A lysine beside a cluster of acidic side chains was the most distinctive residue of this site, on a chemotaxis response regulator protein-glutamate methylesterase from Burkholderiales. Every verdict on binding below came from a computed assessment of a modelled interface, so neither structures nor outcomes were measured.

The target, possibly a single domain of the protein: MGFRAYIVEDSVTIRDNLKEALKELADVEALGEADTEQEGKDWLLSHAEQWDIAIVDLFLREGSGLNVLEACRRRRPQQKMVVLSNHATREIRWRCAQLGADAVFDKSTEIDALMTWCRREQQRRATAGGVTEPGGAGARSGLH

The starting 76-residue minibinder: MSREERERFEELLEAFAEEFLRTDDEEEMEKIIALFREYVRNNAKSREERAYGIRISFELLSFVEERRRRRRRRRR

The predicted pose of the binder on its target:
């Protein structure tokens, strides 16, 4: 079972390229996308048991990806928040980490690293689970 | 990816980049990127060629996004 992603990014073209990369290079399926902070927060919080990774741009036309990170700071351990930014400086990486991001990647230079990271997270989950629990909805936390 | 395949792919990228740099219109730049992505989808023969094309697409898209951001700052 591949990872399920949600994308918070206001560029249609970047979203399309990212969805293609996730599917082709990392076996990750995008469940949907938001182009504003508010849409992103609303979807991620109301669908907490449906997504494995959220990929969030910091600079949105409406709102800020930093606020999306902060809103999702408390989440299930298997839910990963990843930032994809044009300028992933040391300062930006540090601030995102303070707000609960699991990783930060530069859009122009680190797309391969993001894909590798996604593959590693899928492997980590499969290994940590030992045996995938068949037939069930899986163990659900009370984080709703 | 063989050396010849990589060199051919890089030559096509240079052609797309040259056309990309001739335009001042961000919408036209995105059209050029979309054509490049379609070319990669239809013509890449290996996973490595596909990954290379996807990586280049992100570089071009990031350029457009940064240019758009600078333009917005100047207006404000």
């Amino acid at each position: 079972m591949g990872f399920r992603a949600y994308i918070v990014e206001d560029s249609v073209t970047i979203r399309d390229n990212l969805k293609e990369a996730l599917k082709e290079l990392a076996d990750v399926e995008a469940l949907g996308e938001a182009d504003t902070e508010q849409e992103g927060k609303d979807w991620l919080l109301s669908h907490a048991e449906q997504w494995d990774i959220a990929i969030v741009d910091l600079f949105l036309r409406e709102g800020s990806g930093l606020n999306v990170l902060e809103a999702c700071r408390r989440r299930r351990p298997q839910q990963k928040m990843v930032v994809l930014s044009n300028h992933a400086t040391r300062e930006i990486r540090w601030r995102c980490a303070q707000l609960g991001a699991d990783a930060v990647f530069d859009k122009s230079t680190e797309i391969d690293a993001l894909m590798t990271w996604c593959r590693r997270e899928q492997q980590r989950r499969a290994t940590a689970g030992g045996v995938t629990e068949p037939g069930g909805a899986g163990a659900r936390s009370g984080l709703h | 990816m063989s050396r010849e395949e990589r060199e051919r792919f890089e030559e096509l990228l240079e052609a797309f980049a040259e056309e990309f740099l001739r335009t001042d219109d961000e919408e036209e730049m995105e059209k050029i990127i979309a054509l490049f992505r379609e070319y990669v989808r239809n013509n890449a023969k290996s996973r490595e060629e596909r990954a290379y094309g996807i990586r280049i697409s992100f570089e071009l898209l990031s350029f457009v996004e940064e240019r758009r951001r600078r333009r917005r700052r100047r207006r404000r």

The binder's third helix laid I54, F58 and L61 along the target helix spanning T13 to L25, and placed E65 by the target's lysine, K107, and its acidic neighbours E9, D10 and D57. From the binder's second helix, R37 and R41 reached target E20.

Round 1 tried R37K+R41K+S57Y, and predicted binding was essentially unchanged. K37 kept the hydrogen bond to target N17 and the salt bridge to E20, whereas K41 only grazed E20. Y57 settled against N17 and binder R69 gained a salt bridge to target D57, but hydrogen bonds to target T13 and N86 disappeared. Gains and losses may have cancelled, and the starting design remained the current lead.

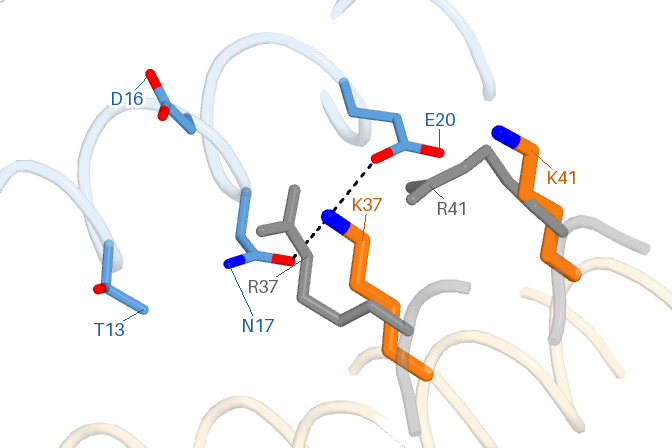
R37K and R41K near target D16, N17 and E20, with old side chains gray, new ones orange and target residues blue. These views use one predicted model apiece and draw its polar contacts as dashes; the description keeps to bonds found in a majority of the models.

In round 2, E30M+R41N gave a poorer predicted binder. E30 had hydrogen-bonded to target T13, and R41 had paired with target E20. The variant could not be placed reliably, but methionine is a poor hydrogen-bond partner and asparagine is short and uncharged, so both links were plausibly lost.

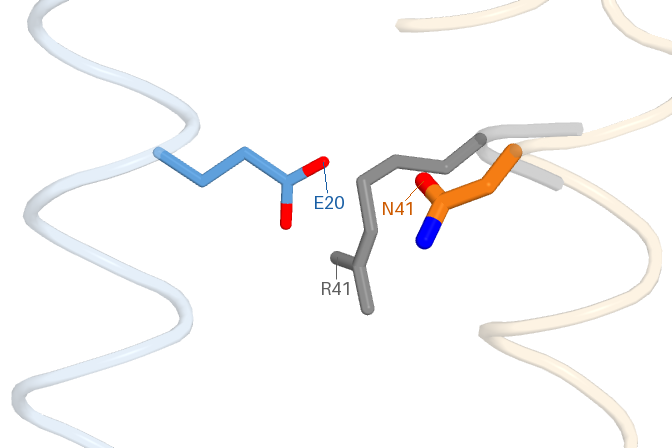
R41N beside target E20.

Predicted binding was far weaker with L61T+E65M in round 3. L61 had covered target T13, I14 and N17, while E65 had bonded to target N86 and K107. No dependable model of the complex emerged. Threonine offers less nonpolar surface and methionine cannot replace those polar bonds, so either could have been responsible.

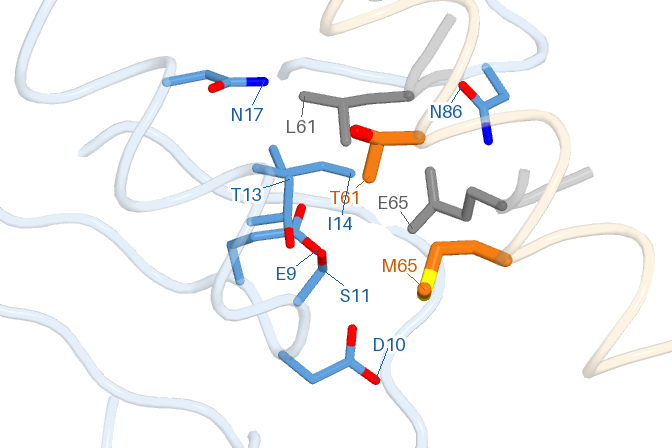
L61T and E65M among target T13, I14, N17 and N86.

Round 4, S62R+E65K+E66S, was also far inferior by the score. The old side chains had bonded to target N86, K107 and H87, and the new arrangement was uncertain. Arginine may have been too bulky at 62, and lysine at 65 would have set a positive charge beside target K107.

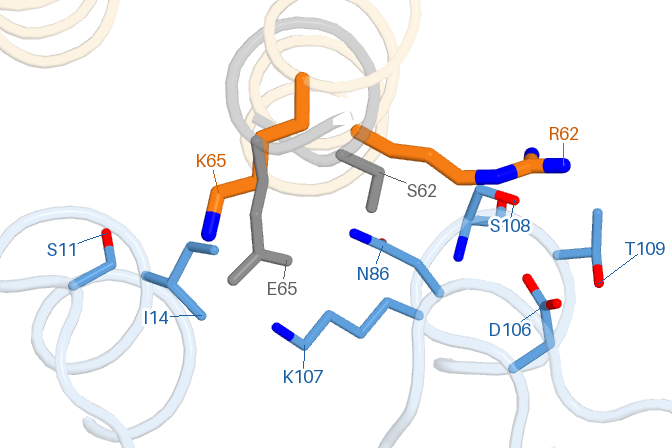
S62R and E65K laid onto the earlier design's pose, near target N86, K107 and S108.

R55L+S62A+F63K, in round 5, was expected to enhance affinity and became the current lead. L55 exchanged a salt bridge with target D112 for packing against L25, I111 and D112. A62 nestled against target K107 and S108 and hydrogen-bonded to N86 through its backbone. K63 reached the backbone of target S108, where F63 had made no lasting contact, and binder F58 picked up target I14 and K107. A snugger fit of the third helix seemed likely, though no single change could be credited.

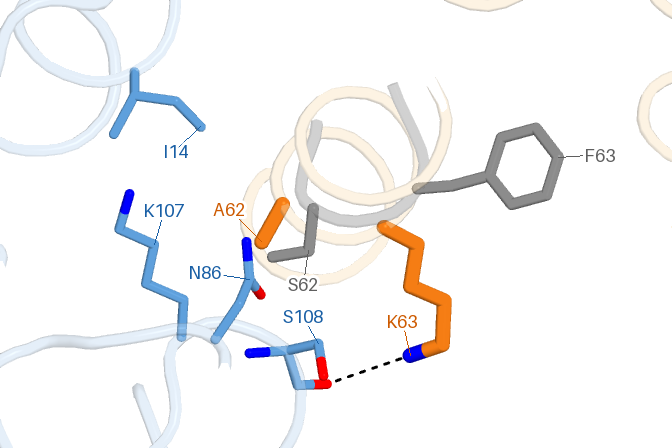
S62A and F63K with target I14, N86, K107 and S108.

Round 6 added E59Y+E66Q, which weakened predicted binding. Binder E59 had lain across target S108, T109 and I111, but tyrosine touched only S108, despite its size. Q66 bonded to target N86 and gave up the hydrogen bond to H87. New links to target E24 elsewhere apparently did not compensate.

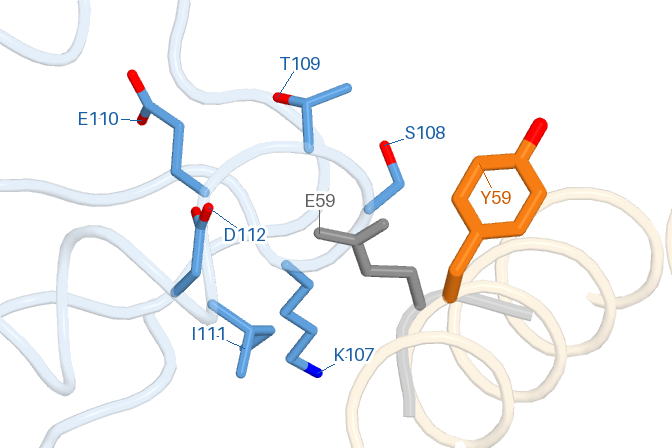
E59Y near target S108, T109 and I111.

With F58L+R69N, round 7 produced a much poorer predicted binder. Leucine still met target I14, N17, L18 and I111, but fell short of L84 and K107, which the phenyl ring had reached. N69 lost the arginine's salt bridges to target D10 and D57 and its contact with target F59. An underfilled pocket was one plausible cause, and the disengaged position 69 another.

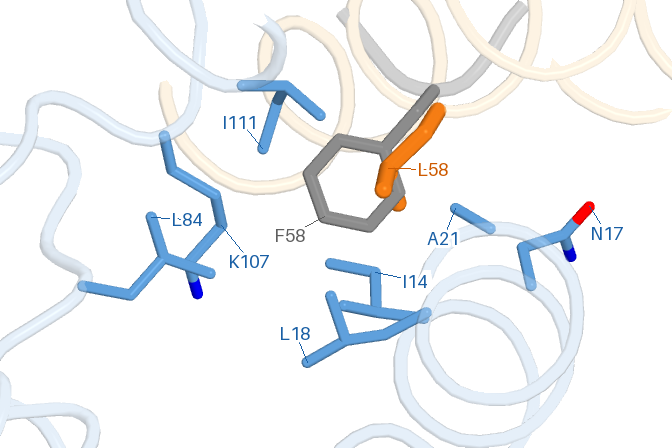
F58L surrounded by target I14, L18, L84, K107 and I111.

Round 8 combined R37M+F58Y+E65A and was expected to reduce affinity sharply. The modelling did not settle on a binding mode, leaving only the old contacts as evidence. Methionine could not have kept R37's bonds to target N17 and E20, nor alanine the salt bridge to target K107, and tyrosine brought a hydroxyl to a largely nonpolar pocket.

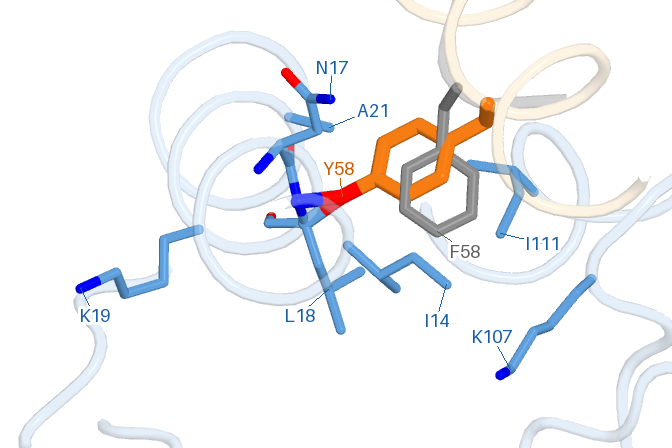
F58Y with target I14, N17, L18 and I111.

E59K+E65V left predicted binding far weaker in round 9. K59 touched the same target residues as the glutamate had, S108, T109 and I111. V65 leaned on target I14 and lost the salt bridge to K107. The contacts pointed toward position 65, where removing repulsion from the target's acids also removed all side-chain bonding, but the charge reversal at 59 could have contributed.

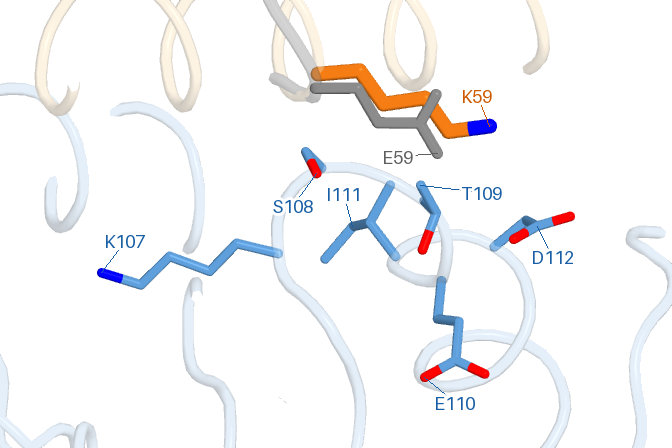
E59K alongside target S108, T109, E110 and I111.

In round 10, E30D+R41V+E65I proved far inferior by the score. E30 had only brushed target T13, whereas R41 and E65 had formed salt bridges to target E20 and K107. There was no trustworthy structure to inspect, but the result fitted the idea that a nonpolar residue at 65 suited its charged surroundings badly.

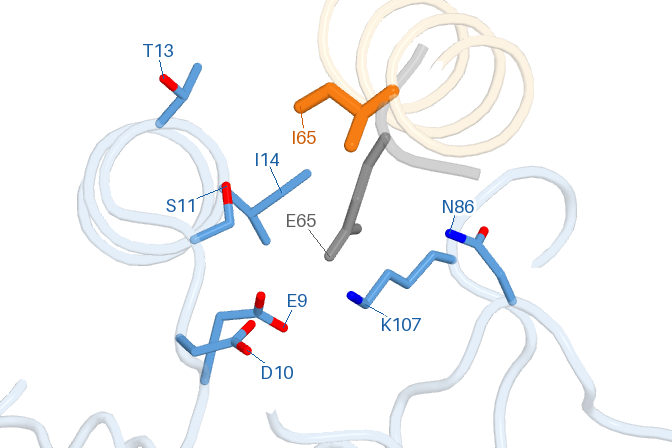
E65I near target E9, D10, I14, N86 and K107.

Round 11 brought R37H+E59T, a much poorer predicted binder. Histidine kept only a hydrogen bond to target E20, where arginine had made a salt bridge and also bonded to N17. T59 scarcely reached target S108 and I111, and binder E66 stopped packing against target N86. Both replacements may simply have been too short.

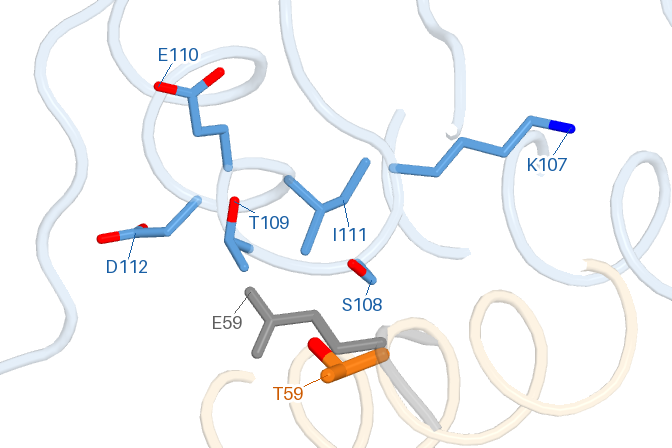
E59T facing target S108, T109 and I111.

Round 12 introduced E65Q+E66Y, and predicted binding was stronger, making this the current lead. Glutamate at 65 had paired with target K107 at the price of sitting near E9, D10 and D57. Glutamine hydrogen-bonded to target E9, N86 and K107, presumably because a neutral amide can both donate and accept without charge repulsion. Y66 traded the hydrogen bond to target H87 for packing across N86 and H87, so the credit could not be divided.

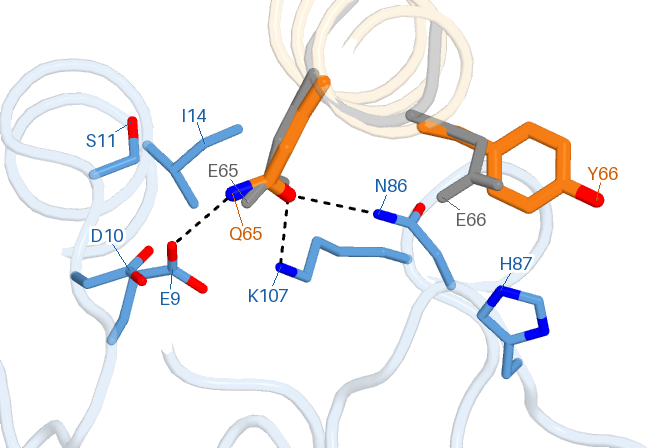
E65Q and E66Y with target E9, D10, N86, H87 and K107.

F58Y+Y66Q, in round 13, was expected to reduce affinity. Y58 kept most of the phenylalanine's contacts but lost target L84, and Q66 retained target N86 but lost H87. The hydroxyl may have hindered the ring from seating fully, while the loss of H87 echoed glutamine's behaviour in round 6.

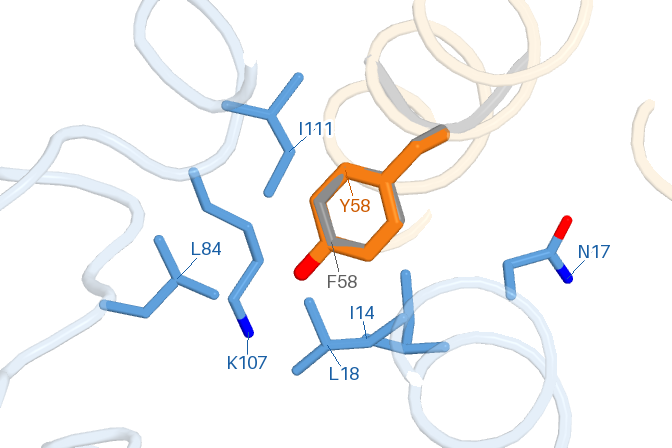
F58Y among target I14, L18, L84, K107 and I111.

Predicted binding fell steeply with I54K+R69K in round 14. I54 had rested on target E20, A21, E24 and L25. Lysine formed salt bridges to E20 and E24 but left the nonpolar A21 and L25, and binder R41 lost its own bridge to E20. K69 held on to target D57 but not D10. The new, probably exposed ion pairs seemed a poor substitute for hydrophobic packing.

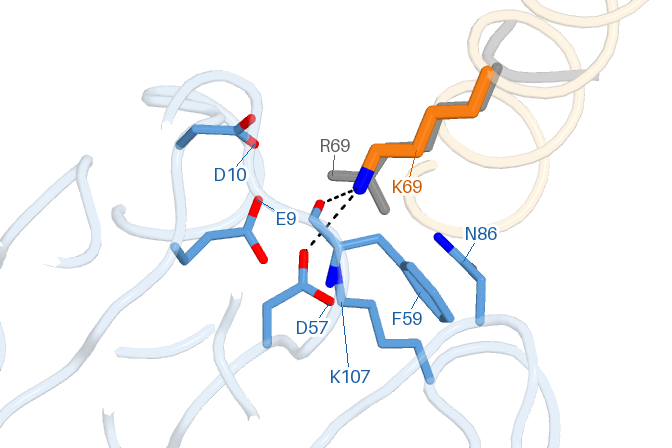
R69K near target D10, D57, F59 and K107.

Round 15 tested Q65V+Y66L, which was far inferior by the score. Valine again touched only target I14, abandoning the hydrogen bonds to E9, N86 and K107, and L66 did not reach target H87. Binder F58 also lost target L84, and K63 its bond to target S108, suggesting that the disturbance spread along the helix.

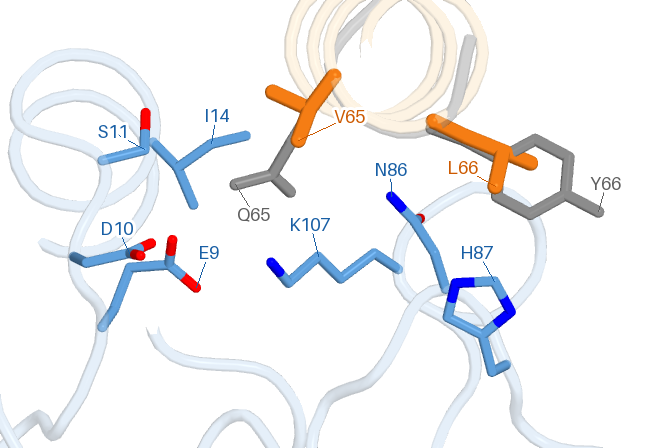
Q65V and Y66L beside target E9, I14, N86, H87 and K107.

In round 16, R37K+R69E gave a better predicted binder and became the current lead. K37 preserved the bonds to target N17 and E20, as in round 1. E69 gained a hydrogen bond to target H87 and removed a positive charge near K107, but it surrendered the salt bridges to D10 and D57 and put an acid near D57. Binder R41 also lost its bridge to target E20. The contacts did not readily explain this improvement.

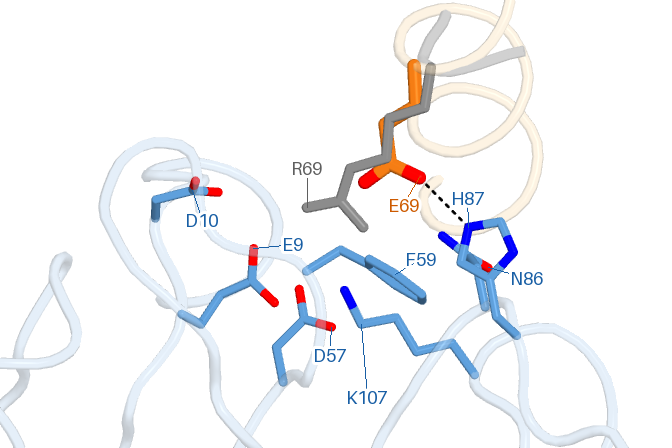
R69E with target D10, D57, H87 and K107.

That design was the overall best and a far better predicted binder than the start, carrying R37K+R55L+S62A+F63K+E65Q+E66Y+R69E from rounds 5, 12 and 16.

Its sequence: MSREERERFEELLEAFAEEFLRTDDEEEMEKIIALFKEYVRNNAKSREERAYGILISFELLAKVQYRRERRRRRRR

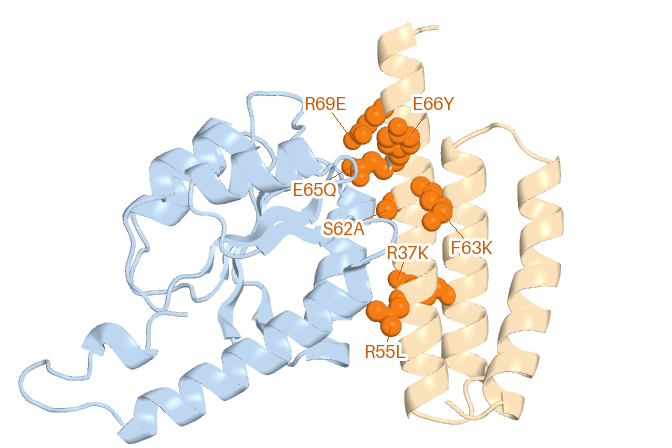
The whole final complex, with the target pale blue, the binder pale orange and side chains that differ from the start as orange spheres.

For this target, the predictions favored a helix with a hydrophobic stretch followed by a polar one, though every preference was inferred from grouped changes. The hydrophobic stretch centred on binder F58, reaching target I14, L18, L84 and I111, flanked by aliphatic residues at 54, 55 and 61. Further along, they favored a small residue at 62, lysine at 63, glutamine at 65 to link target E9, N86 and K107, and an aromatic ring at 66 against target H87. A long, positive side chain at 37 served target N17 and E20, and glutamate at 59 lay against target S108 and I111. Salt bridges from 41 and 69 were dispensable in the best design.

The changes to avoid, all seen in poorer predicted binders, were nonpolar residues or lysine at 65, leucine or tyrosine at 58, lysine at 54, arginine at 62, and threonine at 59 or 61.